# Reading a nanobody interface with an ArsR-type helix-turn-helix domain

The target is an 83-residue HTH ArsR-type sequence from the Microgenomates group, possibly one domain of a larger protein. The binding site combines its N-terminal and C-terminal helical regions with nearby loops, mixing hydrophobic and charged side chains.

Target sequence: MSFFLKILSEENRLRLLKELSKKENCVCDLVKSTKLSQSLISHHIADLKDFGLIKGREVGPRTYYSLTRKGQKVVQILGEVEV

Starting nanobody: QVQLVESGGGLVQAGGSLRLSCAVSGRVSDEDVFGWFRQAPGKEREFVAGILPAYGITYVADSAKGRFTISRDNAKNSVYLQMDSLKPEDTALYYCAARDPESDGRLFRPSAYAYWGQGTQVTVSS

Backbone model:
Amino acid sequence: MSFFLKILSEENRLRLLKELSKKENCVCDLVKSTKLSQSLISHHIADLKDFGLIKGREVGPRTYYSLTRKGQKVVQILGEVEV
Amino acid sequence: QVQLVESGGGLVQAGGSLRLSCAVSGRVSDEDVFGWFRQAPGKEREFVAGILPAYGITYVADSAKGRFTISRDNAKNSVYLQMDSLKPEDTALYYCAARDPESDGRLFRPSAYAYWGQGTQVTVSS
Repeated sequence: MSFFLKILSEENRLRLLKELSKKENCVCDLVKSTKLSQSLISHHIADLKDFGLIKGREVGPRTYYSLTRKGQKVVQILGEVEV
Repeated sequence: QVQLVESGGGLVQAGGSLRLSCAVSGRVSDEDVFGWFRQAPGKEREFVAGILPAYGITYVADSAKGRFTISRDNAKNSVYLQMDSLKPEDTALYYCAARDPESDGRLFRPSAYAYWGQGTQVTVSS
């Protein structure tokens, strides 16, 4: 159980980072591109913000997320790993 | 600046488990990135798993995916490799390594790592 959950968490976090390296995304964009639930995405977004890897930009009722410089370096280190 | 000492290797039956430990000492940063590599006789050194502890990010090579888990214990300054469902093909000398913070290299490239342990032998009998 814990091993399986750990892999799923790592995989989903990497998927979100990869999508955010392509362009700015709101949660709605990420739901469409990853097929992950909104609640799961919102949880990971909160963690990624706390880690300093992403930042938000308010646009009306939506927040758009993008990589920080630190986030860009992390994606570079990870390279083109398949998720 | 960083010293790494591996332990936990040994002889184990196929299907068994081992937990490798890597004691990390010296100048340690929250931004440090660690990897486990292995080298079987006559083969090149191969990436097994990596960890970016500051971000809670781990990655396991395809050959070990689903069987091996990398983790870190900040309290003991240690990095672990839990190896389950071991196969004879996993037989190798296992190295812990710390990434060169100035490297442009990818997580899986040995050349991206500046600090290496001496290795611990894992032997899996059929």

All structures and outcomes here are computational predictions, not measured results. Residues are numbered sequentially along each chain, without an antibody numbering scheme. Each variant is built on the baseline, the best design so far, and compared with it.

## The CDR2 tip

What happens when the binder's aromatic CDR2 residue becomes an acid, in Y55D? The calculation strongly disfavors it. In the baseline, Y55 lies against the target's F51, L53, K70 and V74 and forms a backbone hydrogen bond to its R13. The aspartate variant cannot be placed reliably on the target. A short, charged side chain probably covers this largely greasy patch poorly and is costly to strip of water.

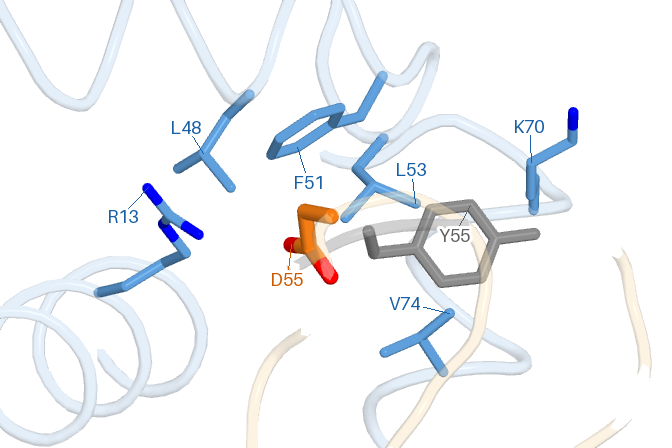
Y55D laid onto the baseline pose near R13, F51, L53, K70 and V74, with the old side chain gray, the new one orange and target residues blue. The close-ups each come from a single predicted structure, whose polar contacts are dashed; some don't hold up in repeat predictions, and the text doesn't count them.

## CDR3 and the target's C-terminal end

How does a proline fare in CDR3, with R106P? The calculation is indifferent to it. The arginine rests against the target's G79, whereas the proline meets E80. Elsewhere, the binder's S103 gains a backbone hydrogen bond and D104 a salt bridge, both with the target's K73. Position 106 apparently does not need its positive charge, and new contacts do not guarantee progress.

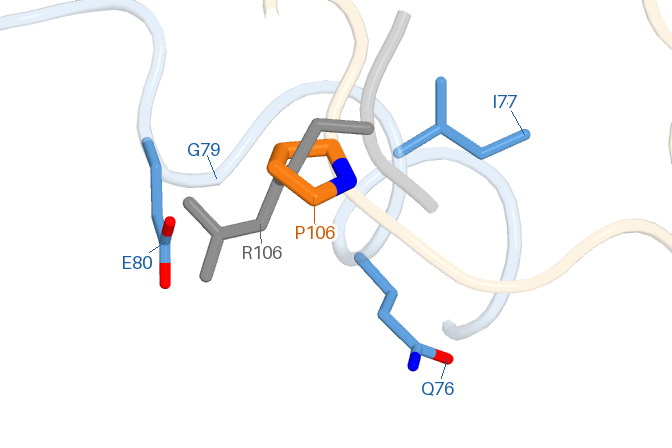
R106P beside the target's Q76, I77, G79 and E80.

What about the conservative pair R106K/F108Y? The result is again about level with the baseline. K106 stays against the target's G79 and adds a hydrogen bond to the backbone of Q76. Neither aromatic residue at binder position 108 makes lasting contact with the target, so the interface changes little.

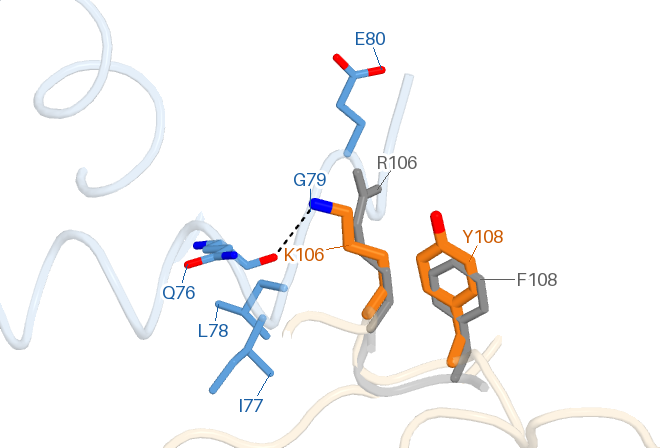
R106K/F108Y with the target's Q76 through E80.

Can glutamine stand in for another CDR3 arginine, in R99Q? This swap is disfavored. R99 leans on the target's I77, and with glutamine the model finds no dependable binding arrangement. Arginine has a long hydrocarbon stem as well as a charge, and the shorter glutamine may fail to replace its reach or its support of the loop.

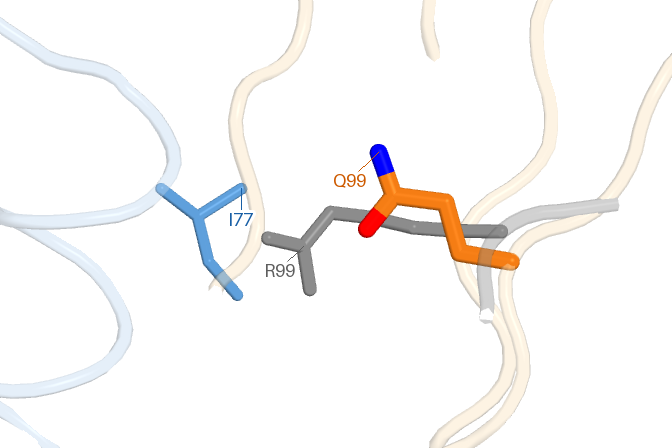
R99Q laid onto the baseline pose beside the target's I77.

## CDR2 around the tip

What does G56V do by adding a side chain next to Y55? The calculation disfavors it. The binder's G56 hydrogen-bonds through its backbone to the target's R13, while the valine variant has no well-defined pose. Valine branches close to the backbone, which may restrict the shape this turn needs.

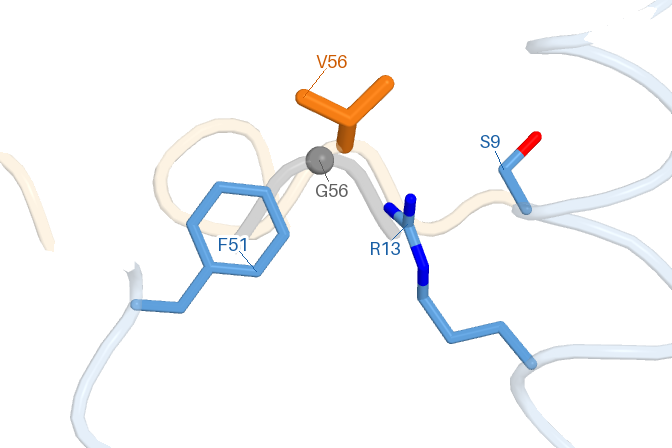
G56V near the target's S9, R13 and F51.

How do two aromatic swaps in CDR2, A54Y/Y59F, work together? The pair is disfavored. In the baseline, A54 only grazes the target's F51 and Y59 sits against V81, but the variant's placement is too uncertain to assign contacts. Crowding at position 54 or loss of the hydroxyl at 59 could be responsible, and this variant cannot separate them.

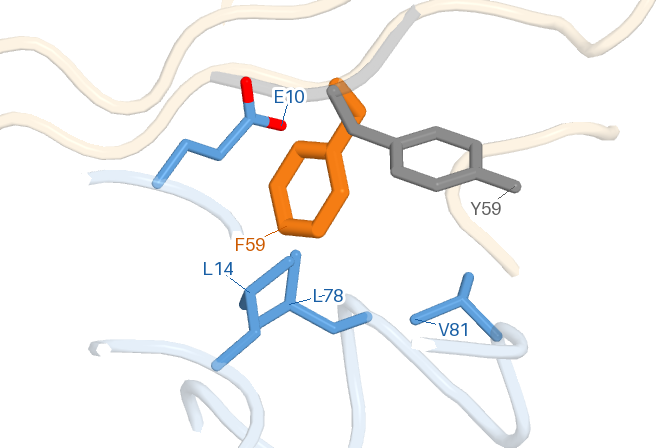
Y59F laid onto the baseline pose near the target's E10, L14, L78 and V81.

## CDR3 beside I77 and E80

What follows from trading a CDR3 ring for a branched aliphatic chain, in F108I? The calculation favors it, and the variant becomes the baseline. Where F108 has no consistent contact, I108 settles against the target's E80. The binder's I57 also reaches the target's L14, and S103 and D104 engage K73.

Those K73 bonds also appear with R106P without benefit, so they are unlikely to be the whole explanation. Isoleucine may simply let the loop sit more snugly than either phenylalanine or tyrosine does.

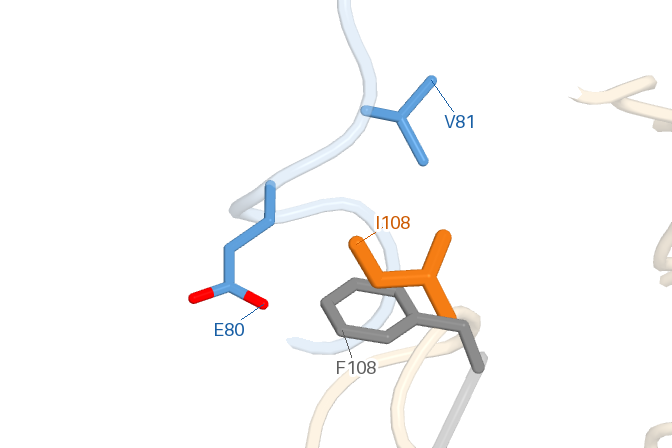
F108I beside the target's E80 and V81.

What if the lysine swap returns with a different partner, in P101I/R106K? This pair is favored, and both swaps join the baseline. P101 only brushes the target's K73 and I77, while I101 makes firm contact with I77. K106 remains against G79 and E80 but lacks the hydrogen bond to the Q76 backbone that arginine makes in the preceding baseline. The binder's I57 loses its contact with L14.

Better hydrophobic coverage of the target's I77 is a plausible reason for the gain, though neither swap is tested alone.

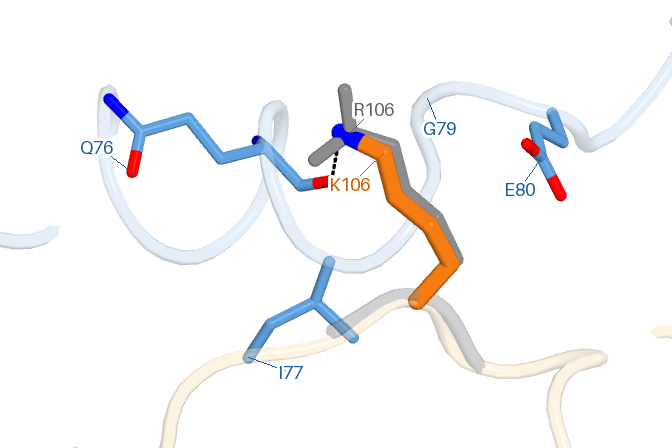
R106K beside the target's Q76, I77, G79 and E80.

## Both loops across the site

How does a large ring in CDR2 combine with a histidine in CDR3, in G56W/R109H? The calculation shows no clear preference, so the baseline stays. W56 keeps the backbone hydrogen bond to the target's R13 and adds side-chain contact with R13 and F51. Meanwhile, R109's salt bridge to the target's E80 becomes a hydrogen bond from histidine, and the binder's I108 loses touch with E80. Gains and losses may cancel, but there is evidently room for bulk at position 56.

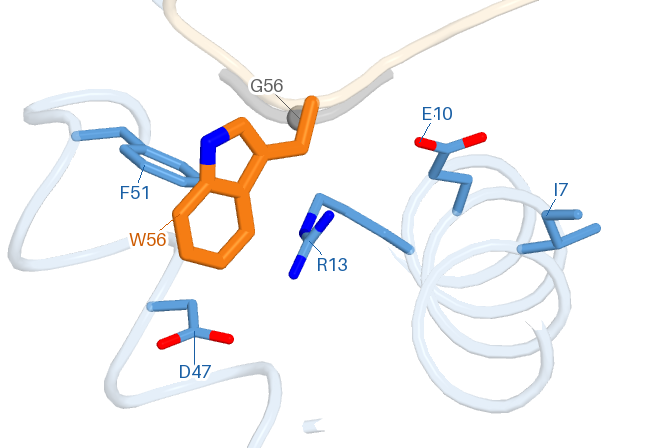
G56W near the target's I7, E10, R13, D47 and F51.

What comes of using smaller hydrophobic residues in both loops, with Y55L/L107A? The variant is strongly disfavored. In the baseline, Y55 covers the target's F51 patch, while L107 rests on I77 and shares a backbone-to-backbone hydrogen bond with it. With both shortened, no trustworthy pose emerges. Lost hydrophobic surface is a likely cause, though the share due to each swap is unknown.

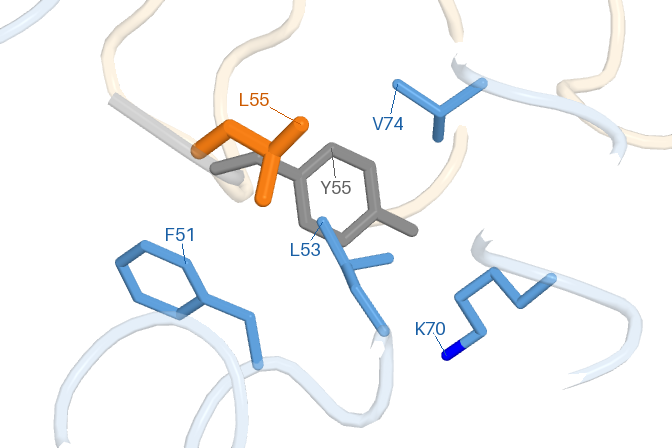
Y55L with the target's F51, L53, K70 and V74.

What is the effect of a small polar side chain within CDR3, in G105N? The calculation strongly disfavors this swap. Glycine and asparagine alike only skim the target's I77, but the binder's L107 loses its side-chain contact with that residue. The binder's R99 also moves away from the like-charged target residue K73, which brings no evident rescue. The effect seems indirect, perhaps because glycine permits a loop shape that seats its neighbors.

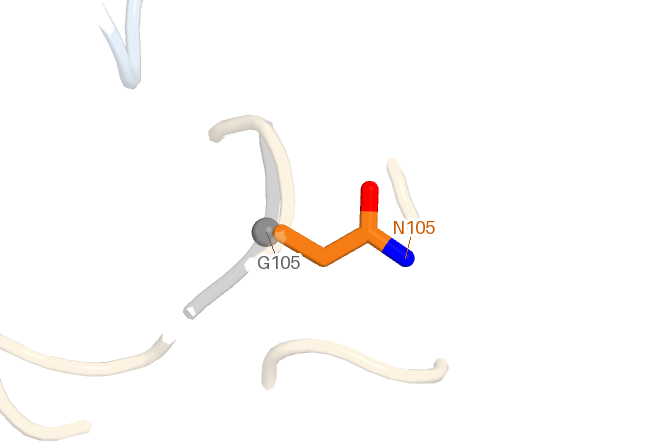
G105N, with no target residue close enough to be drawn.

How do two new charges fare, in G56K/S111E? The calculation favors the pair, and both are carried forward. K56 preserves the backbone hydrogen bond to the target's R13 and adds contact with F51, plausibly through its hydrocarbon stem. Binder position 111 has no stable target contact before or after, although an indirect contribution cannot be excluded.

Unlike valine, lysine and tryptophan do not branch at the first side-chain carbon. That may explain their tolerance at position 56, but the partner swaps and baselines also differ.

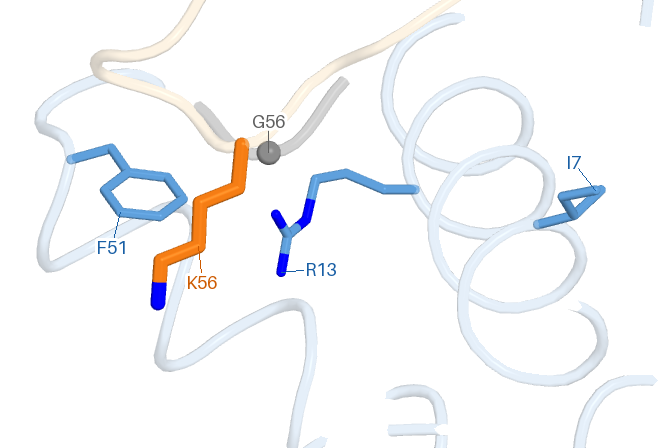
G56K near the target's I7, R13 and F51.

What happens when CDR3 gives up one positive charge and gains another, in R99G/I108K? This variant is disfavored. Glycine removes R99's close approach to the target's K73, but also its contact with I77. K108 lies against the target's E80 and V81 and hydrogen-bonds to the E80 backbone, while the binder's V33 reaches I77. However, K56 and S103 lose their backbone hydrogen bonds to the target's R13 and K73.

Together with R99Q, this suggests that the arginine is useful despite the neighboring like charge, though I108K may contribute to the setback.

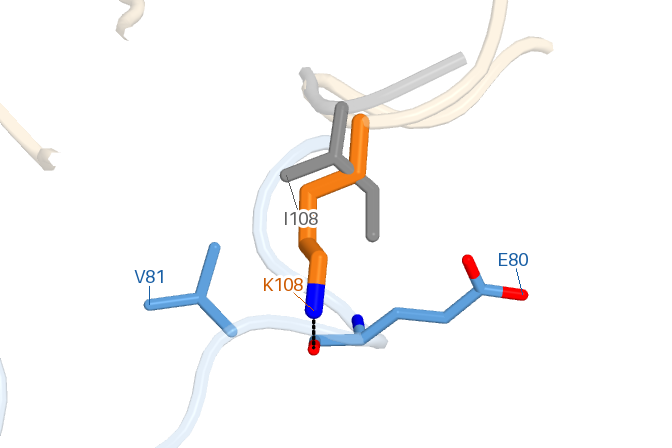
I108K beside the target's E80 and V81.

How does a long, charged side chain behave at position 105, in G105R? It is disfavored by the calculation. The arginine hardly meets the target's I77, much like glycine, but contacts shift around it. The binder's I57, K106 and L107 gain contact with the target's R13, I77 and L78, respectively. Its L52 leaves V74, I101 leaves I77, and R99 draws away from K73.

As with asparagine, the cost may lie in a rearranged loop. The contacts do not explain why the larger arginine does less harm.

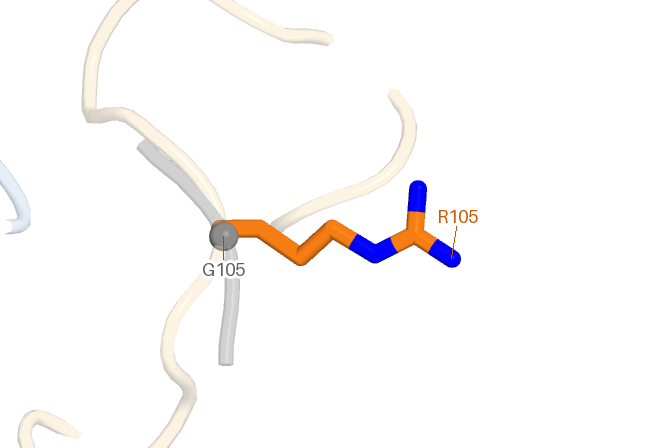
G105R, with no target residue near enough to show.

## Side chains facing K70, L78 and V81

What results from shortening residues in CDR1 and CDR2, with E31D/Y55V? The calculation disfavors the combination. D31 retains the salt bridge to the target's K70. V55 still meets the target's F51 and L53, but loses K70, V74 and the backbone hydrogen bond to R13. The binder's R99 again shifts away from K73. Incomplete coverage of the patch is the likelier problem, consistent with the other variants lacking Y55, although E31D is not tested separately.

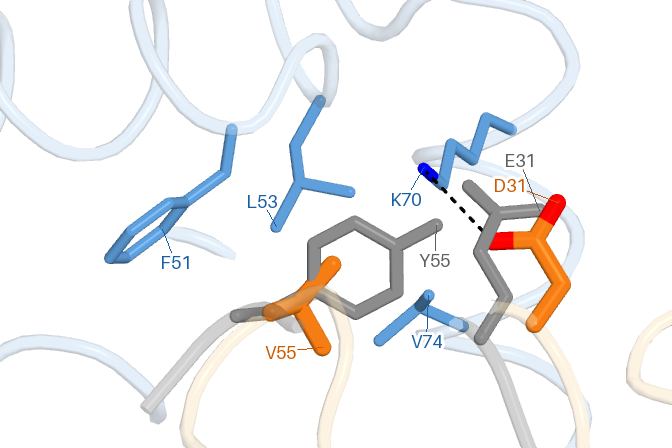
E31D/Y55V with the target's F51, L53, K70 and V74.

And how do the ring-bearing swaps Y59H/L107F compare? They are disfavored as a pair. H59 stays against the target's V81. F107 keeps the backbone hydrogen bond with the target's I77, but its side chain moves from I77 to L78 and V81. The binder's E102 also loses a salt bridge to the target's R69. Uncovering I77, losing that bridge or placing a more polar ring against V81 could each play a part.

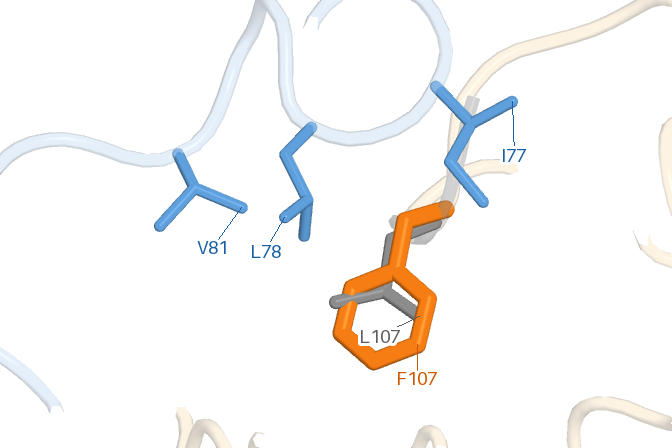
L107F beside the target's I77, L78 and V81.

## What this target wants from a binder

The best design overall carries G56K/P101I/R106K/F108I/S111E. The calculation strongly favors it over the starting nanobody, and its predicted interface is moderately confident.

Final nanobody: QVQLVESGGGLVQAGGSLRLSCAVSGRVSDEDVFGWFRQAPGKEREFVAGILPAYKITYVADSAKGRFTISRDNAKNSVYLQMDSLKPEDTALYYCAARDIESDGKLIRPEAYAYWGQGTQVTVSS

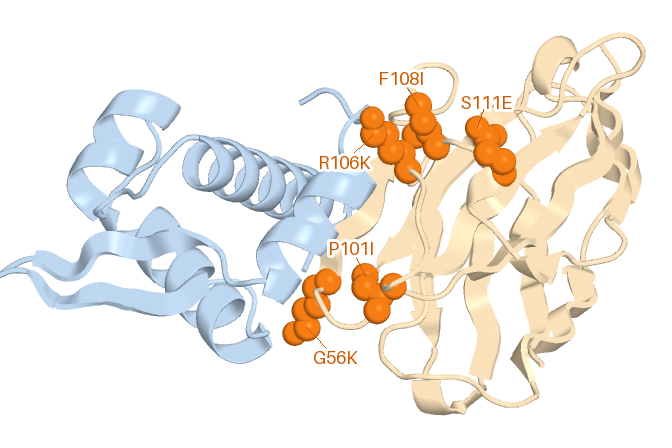
The final complex, with the target pale blue, the binder pale orange and side chains that differ from the start shown as orange spheres.

The predictions favor a binder that covers two hydrophobic areas. In CDR2, Y55 supplies a broad aromatic surface for the target's F51, L53 and V74, while K56 adds a flexible chain beside F51. Both hold the target's R13 through their backbones. The binder's L52, I57 and Y59 extend the coverage over V74, L14, L78 and V81.

In CDR3, the favored arrangement surrounds the target's I77 with the long stem of R99 and the aliphatic I101 and L107, the last also supplying a backbone hydrogen bond. Glycine is preferred at binder position 105 and isoleucine at 108, while 106 tolerates several side chains.

Around these areas, the modelled salt bridges pair the binder's E31, E102, D104 and R109 with the target's K70, R69, K73 and E80, respectively, and the binder's T58 hydrogen-bonds to E10. Their individual contributions remain untested.

The predictions argue against shrinking or charging Y55, putting valine at 56, shortening R99 or replacing G105. With less certainty, since those swaps come in pairs, they also discourage changing Y59 or L107. Above all, they favor keeping the target's F51 patch and I77 covered over collecting extra contacts elsewhere.